Reading swaps in a minibinder for a DUF2249 protein

The starting design is a 92-residue minibinder that rests its second and fourth helices against a DUF2249 domain-containing protein from a Trueperaceae bacterium.

Target sequence: MLRPDHIYIDMQSCVLCGVCEDLLPGALTHLERIEVTSAALDAMAACPTGAIRWSEGSSMQQQQLDVRTIIPRERHPLIFQTFDALGVGASFELINDHDPKPLYYQLQAERPGQLDWEYLEQGPEVWRVRVGRAA

Starting binder sequence: SRLVEAVEELIEEYPEYFDDDEPGYEMGWMFRFFKREVEKAEEEGDEELIEKLAEVHEKMVEAMERIEEEGGENLMDVYLKLIELLFKAIER

Backbone model:
């Protein structure tokens, strides 16, 4: 039933870096519907925030949020925004280039009683954490 | 109150940690969180917690003075030590 036939740019995640426009001229003009081509897939892979995504035909429920290419000061707001969008019982996988322990404390303090935190990979180069909303 | 004022003075001494573009911005978040916890403890009249938070404040001042004197301490290590002390104090 679900068949992805295009990709799009999520402007909430887009930081207007222009990398996609270099690889796929016109990407920023056709935000909501980009034909799936090898150039488009290259642009999707190169996007530093992962803003270029499959249409609703994607059934990936376990979202990954890879912040390794995101400016550090923008990581915290994006992670909190992602957490706040979770339904109770849902989770996402955070991928970071170092131990995100400071985020654990910030979430515990700012969203008390709501955080589910499980390390999936503990470095040294890649850190993966399942960040879930328990309430 | 006297402790809230002391925390405000600490915040005012280190404005660089409240610039999201600078290393150590986690410290700024911790100072704001600490201030909120002090305010809550005073509003609730929790004298035992207020005393514990005053001790945490002393540790914060000592840590910040050491960073200034030595000029090269790992801000992340200082943050993790101080936030752990703070969480330990308030979880009782």
């Amino acid at each position: 039933m679900l068949r992805p036939d295009h990709i799009y740019i999520d402007m909430q995640s887009c930081v207007l870096c222009g990398v996609c426009e270099d690889l796929l001229p016109g990407a920023l003009t056709h935000l909501e519907r980009i034909e799936v081509t090898s150039a488009a897939l290259d642009a999707m892979a190169a996007c530093p925030t992962g803003a270029i995504r499959w249409s609703e035909g994607s059934s990936m429920q376990q979202q990954q949020l890879d912040v390794r290419t995101i400016i550090p000061r923008e990581r915290h707001p994006l992670i909190f925004q992602t957490f706040d969008a979770l339904g109770v019982g849902a989770s996402f996988e955070l991928i970071n280039d170092h131990d995100p322990k400071p985020l654990y404390y910030q979430l515990q303090a700012e969203r008390p009683g709501q955080l589910d935190w499980e390390y999936l990979e503990q470095g040294p180069e890649v850190w993966r954490v399942r960040v879930g909303r328990a309430a | 109150s006297r402790l809230v004022e002391a925390v405000e003075e600490l915040i005012e001494e280190y404005p660089e940690y409240f610039d999201d573009d600078e290393p150590g911005y986690e410290m700024g978040w911790m100072f704001r969180f600490f201030k909120r916890e002090v305010e809550k403890a005073e509003e609730e009249g929790d004298e035992e917690l207020i005393e514990k938070l005053a001790e945490v404040h002393e540790k914060m001042v000592e840590a910040m003075e050491r960073i200034e004197e030595e000029g090269g301490e790992n801000l992340m290590d200082v943050y993790l030590k101080l936030i752990e002390l703070l969480f330990k104090a308030i979880e009782r």

The binder's helices cover a helical stretch of the target from Lys101 to Glu110, while a binder loop reaches target Arg73. Every structure and outcome here is a computed prediction, and none comes from an assay. Each trial swaps binder residues in the running best, which at first is the starting design.

Q: Binder Arg36, on helix 2, forms a salt bridge with target Glu110. What's the verdict on Arg36Leu?

A: Unfavourable, with weaker predicted binding. The variant has no reliable modelled pose. Leucine cannot pair with a carboxylate, so losing the charge pair is the likely cost. Arg36 stays.

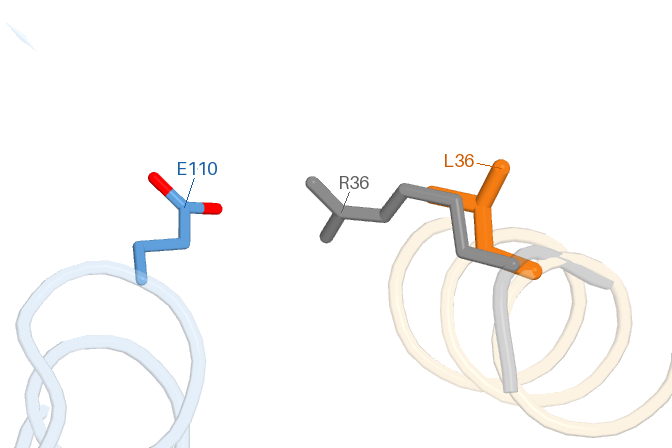
Arg36Leu beside target Glu110, with the old side chain in gray, the new one in orange and the target in blue. The close-ups each come from a single predicted structure, whose polar contacts are dashed; the discussion ignores those that don't recur across predictions.

Q: Binder Tyr79, on helix 4, lies against target Pro102. Would Tyr79His be considered an affinity-maturing change?

A: No, it is predicted to erode affinity, and its placement becomes uncertain. Histidine is smaller and more polar, and probably covers the nonpolar proline ring less well. The swap is dropped.

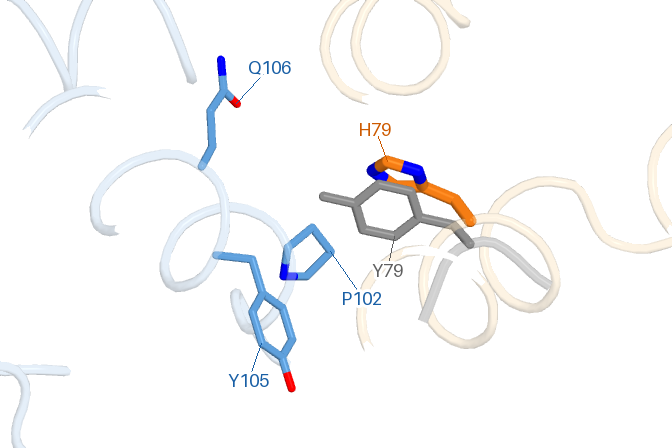
Tyr79His with target Pro102, Tyr105 and Gln106.

Q: Binder Asp20, in the loop, touches target Arg73. Is the Asp20Leu variant worth pursuing for binding?

A: Not for binding, which is predicted to be about unchanged. Leucine touches Arg73 too, suggesting that this contact does not need a negative charge in this design. Asp20 stays.

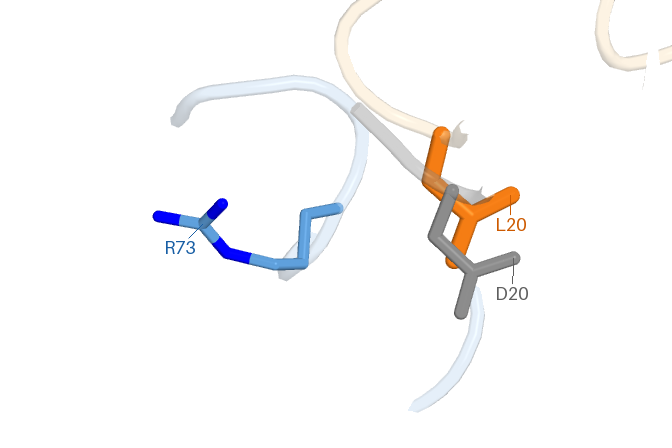
Asp20Leu beside target Arg73.

Q: Binder Ile83, on helix 4, sits against target Tyr105. Is the Ile83Glu variant an improvement over the running best?

A: No, it is a large predicted step backward, with no dependable pose. Glutamate probably puts a charge where the tyrosine ring favours hydrocarbon, and shielding that charge from water is costly. Ile83 stays.

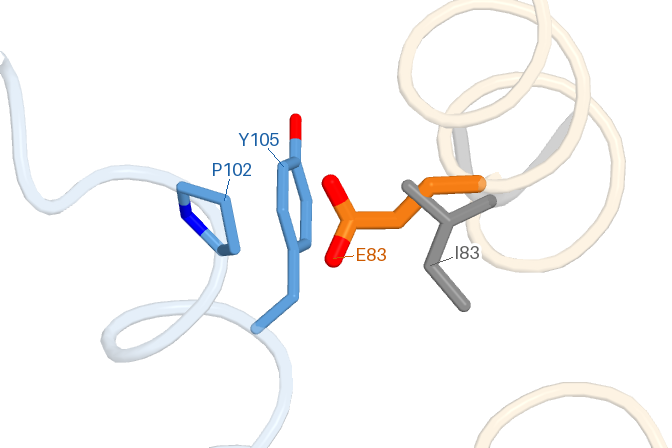
Ile83Glu overlaid on the earlier design's pose, with target Pro102 and Tyr105.

Q: Binder Glu26, on helix 2, touches target Pro102. What's the verdict on Glu26Tyr?

A: Favourable: predicted binding improves greatly. Tyrosine nestles among target His76, Pro102, Leu103 and Gln106, and hydrogen-bonds to His76 and the Leu103 backbone. Nearby, binder Glu22 gains a hydrogen bond to target His98, and binder Tyr25 meets His76 and bonds to Gln106, although binder Asp21 loses its salt bridge to Arg73. The ring likely fills a partly nonpolar hollow while its hydroxyl finds polar partners. This becomes the running best.

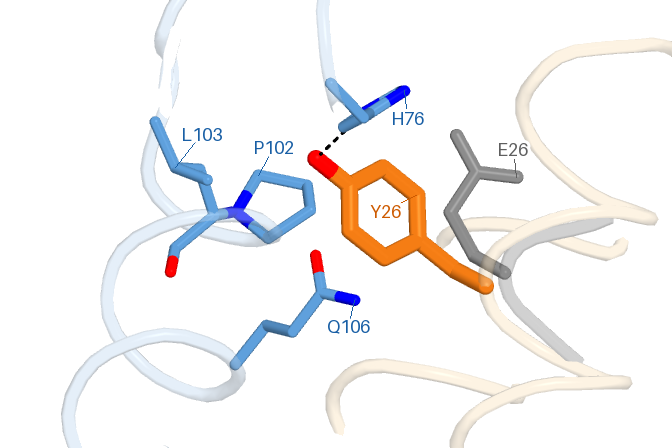
Glu26Tyr among target His76, Pro102, Leu103 and Gln106.

Q: Binder Tyr26 occupies that hollow, Phe33 touches target Ala109, and Met76 touches target Pro102. Would Tyr26Phe, Phe33Arg and Met76Ala together be considered an affinity-maturing change?

A: No, predicted affinity erodes sharply, and no trustworthy pose emerges. The swaps remove a hydroxyl, set a charge beside a nonpolar spot and shorten a packing side chain. Any of these could contribute, and none is kept.

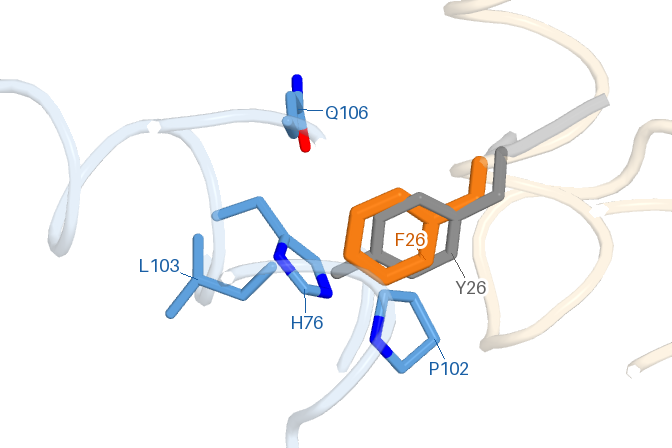
Tyr26Phe with target His76, Pro102, Leu103 and Gln106.

Q: Binder Trp29 contacts target Gln106, Ala109 and Glu110, hydrogen-bonding to the glutamate. Binder Phe33 touches Ala109, and binder Glu84 grazes Tyr105. Is the variant with Trp29Glu, Phe33Val and Glu84Asn worth pursuing for binding?

A: No, it is predicted to bind far worse and cannot be placed with confidence. Losing aromatic bulk and bringing a negative charge near Glu110 are plausible causes, but their effects cannot be separated. The running best stands.

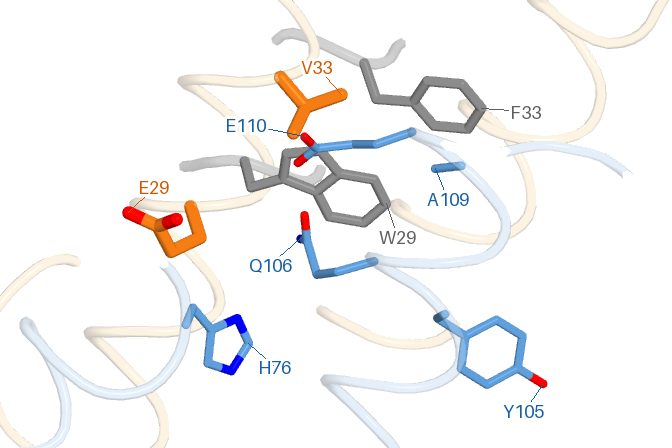
Trp29Glu and Phe33Val with target His76, Tyr105, Gln106, Ala109 and Glu110.

Q: Binder Tyr25 contacts target His76 and bonds to Gln106, Tyr26 sits in its hollow, and Glu84 brushes target Tyr105. Do Tyr25Lys, Tyr26Trp and Glu84Tyr improve on the running best?

A: No, they are a large predicted step backward, leaving the pose unsettled. Replacing both tyrosines may dismantle the packing and hydrogen bonds around His76 and Gln106, though no single swap can be blamed. All are dropped.

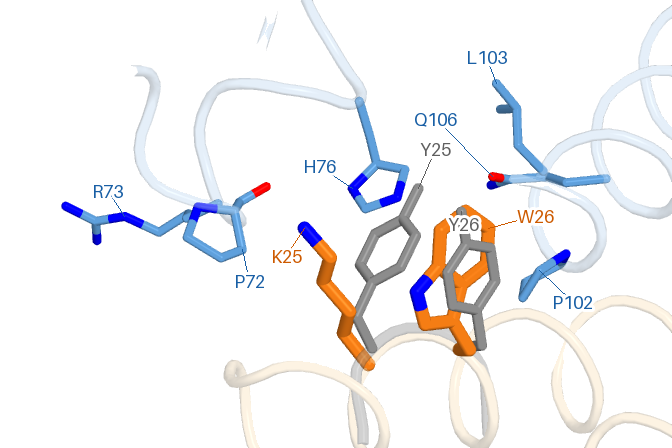
Tyr26Trp and Tyr25Lys overlaid on the earlier design's pose, near target His76, Pro102, Leu103 and Gln106.

Q: Binder Phe87, on helix 4, lies across target Tyr105, Gln108 and Ala109. What's the verdict on Phe87Ile?

A: Neutral. Predicted binding is about unchanged. Isoleucine keeps Tyr105 and Gln108 but no longer reaches Ala109, so a smaller hydrophobic side chain seems sufficient. Phe87 stays.

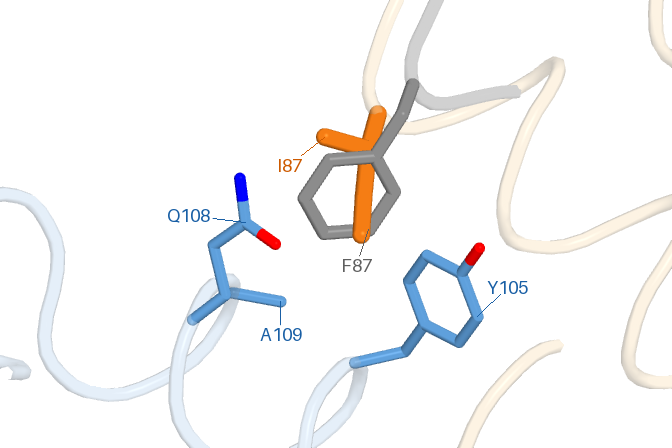
Phe87Ile with target Tyr105, Gln108 and Ala109.

Q: Binder Glu22 hydrogen-bonds to target His98, Phe33 touches target Ala109, and Leu80 rests on target Lys101, Pro102 and Tyr105. Would Glu22Gly, Phe33Asn and Leu80Ile together mature affinity?

A: No, computed affinity falls steeply, with no convincing pose. Glycine may loosen the helix, asparagine gives up nonpolar cover, and isoleucine branches differently from leucine. None is kept. Every variant replacing Phe33 has fared badly, but each carries other swaps too.

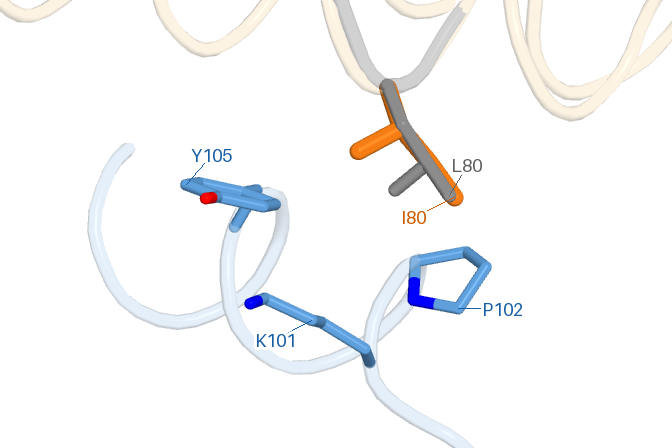
Leu80Ile overlaid on the earlier design's pose, with target Lys101, Pro102 and Tyr105.

Q: Binder Tyr26 bonds to target His76 and Leu103, Glu84 skims target Tyr105, and Phe87 covers target Tyr105, Gln108 and Ala109. Is the variant with Tyr26Trp, Glu84Arg and Phe87Met worth pursuing for binding?

A: No, it is predicted to bind worse. Tryptophan touches the same target residues as tyrosine but loses the hydrogen bonds. Arginine contacts and hydrogen-bonds to Tyr105, while methionine keeps only Gln108 and Ala109. The lost bonds at position 26 may matter, though this trial does not isolate them. The running best stands.

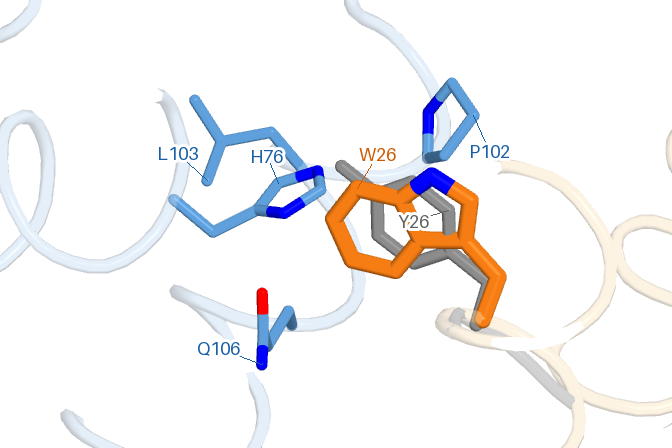
Tyr26Trp with target His76, Pro102, Leu103 and Gln106.

Q: Binder Tyr26 both packs and hydrogen-bonds in the hollow between target His76 and Leu103. Is Tyr26Met alone an improvement over the running best?

A: No, it is a predicted step backward. Methionine still touches His76, Pro102 and Gln106, but loses Leu103 and the hydrogen bonds, and binder Tyr25 stops packing against Gln106. Nonpolar bulk alone apparently cannot match a ring with a hydroxyl at its tip. Tyr26 stays.

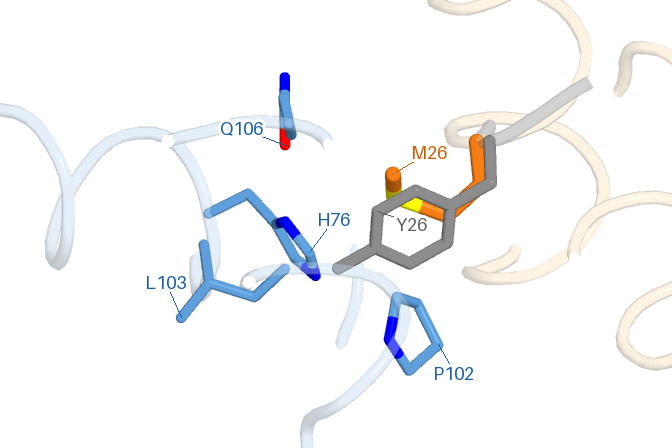
Tyr26Met with target His76, Pro102, Leu103 and Gln106.

Q: Binder Gly24, on helix 2, has no lasting target contact. Binder Tyr79 rests on target Pro102 and now bonds to its backbone, and binder Leu80 touches Lys101, Pro102 and Tyr105. What's the verdict on Gly24Ala, Tyr79Phe and Leu80Met?

A: Favourable: predicted binding improves. Ala24 stays clear of the target, Phe79 keeps Pro102 without the hydrogen bond, and Met80 keeps leucine's partners. Binder Asp19 now touches target Arg73 and binder Asp20 forms a salt bridge with it, while Trp29 loses its packing against Glu110.

Alanine may steady the helix, and flexible methionine may fit more snugly, but credit belongs to the set. Phenylalanine's acceptance, unlike histidine's, suggests that position 79 mainly needs a nonpolar ring. This becomes the running best.

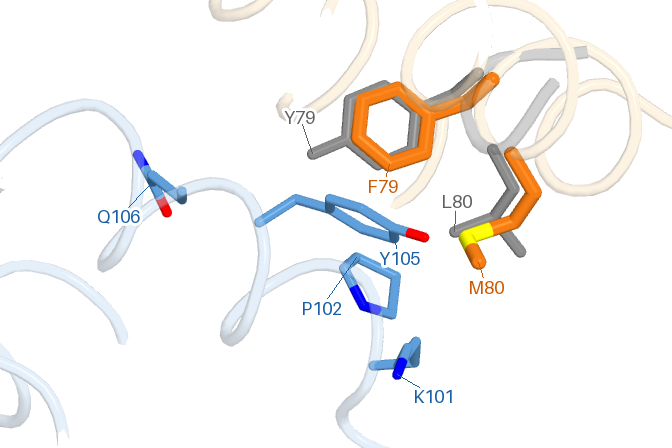
Leu80Met and Tyr79Phe with target Lys101, Pro102, Tyr105 and Gln106.

Q: Binder Glu22, early in helix 2, touches and hydrogen-bonds to target His98. Would Glu22Pro be considered an affinity-maturing change?

A: No, predicted affinity stays roughly flat. Proline touches target Pro72 instead. Binder Asp21 regains its salt bridge to Arg73, while Asp19 leaves Arg73 and Tyr26 loses its contact and bond with His76. The gains and losses may offset each other. Glu22 stays.

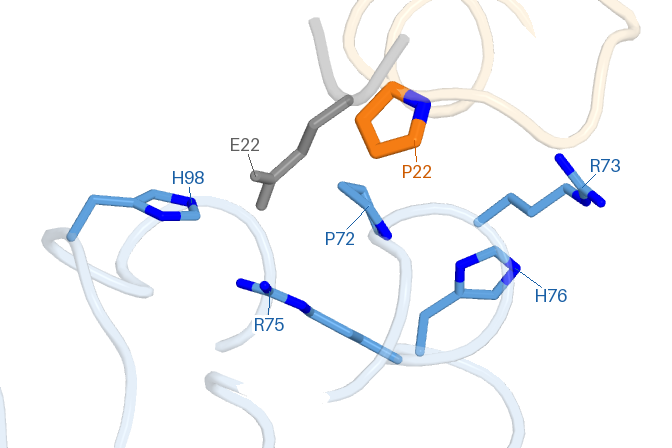
Glu22Pro with target Pro72, Arg73, His76 and His98.

Q: Binder Tyr14, in a loop, makes no persistent target contact. Is the Tyr14Phe variant worth pursuing for binding?

A: Not for binding, which is expected to stay much the same. Phenylalanine also stays off the target, so the hydroxyl probably contributes little to the interface. Tyr14 stays.

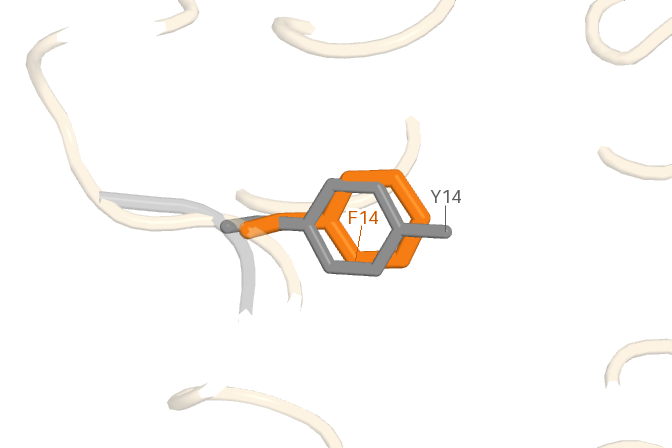
Tyr14Phe, with no target residue close enough to draw.

Q: Binder Glu16, also in a loop, has no stable contact with the target. Is Glu16Pro an improvement over the running best?

A: No, it is predicted to be on par. Proline makes no lasting contact either, and binder Asp19 slips off target Arg73, apparently at little cost. Glu16 stays.

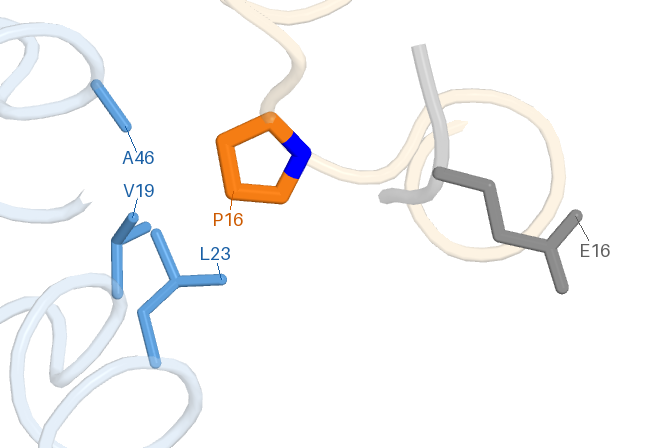
Glu16Pro with the old binder overlaid on the new pose, showing target Val19, Leu23 and Ala46.

The best design overall carries Gly24Ala, Glu26Tyr, Tyr79Phe and Leu80Met. It is predicted to bind far better than the start, with a confidently modelled interface.

Final binder sequence: SRLVEAVEELIEEYPEYFDDDEPAYYMGWMFRFFKREVEKAEEEGDEELIEKLAEVHEKMVEAMERIEEEGGENLMDVFMKLIELLFKAIER

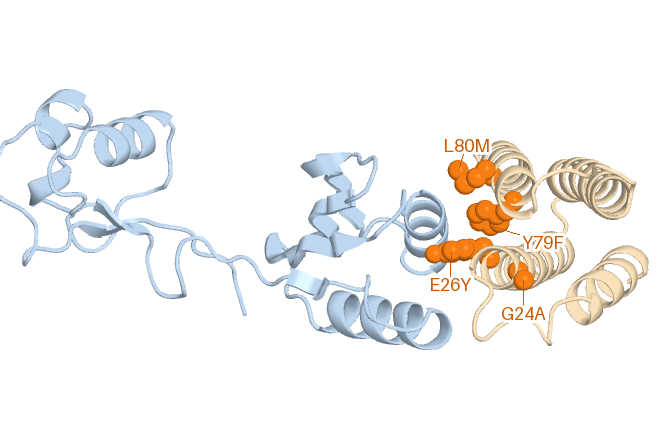
The whole final complex, with the target in pale blue, the binder in pale orange and side chains that differ from the start as orange spheres.

For this target, the predictions favour tyrosine at binder position 26, with its ring among target His76, Pro102, Leu103 and Gln106 and its hydroxyl free to hydrogen-bond. On helix 4 they favour nonpolar cover for target Pro102 and Tyr105: a ring at binder position 79, leucine or methionine at 80, and isoleucine at 83. Binder Arg36 supplies a positive partner for target Glu110.

Binder Tyr25, Trp29, Phe33 and Met76 also look worth keeping, although they are only replaced alongside other swaps. There is more freedom at binder positions 14, 16, 20 and 22, and position 87 accepts isoleucine. The changes the predictions most clearly disfavour are a negative charge at 83, a more polar ring at 79, loss of the salt bridge at 36, and trading Tyr26 for hydrophobic bulk alone.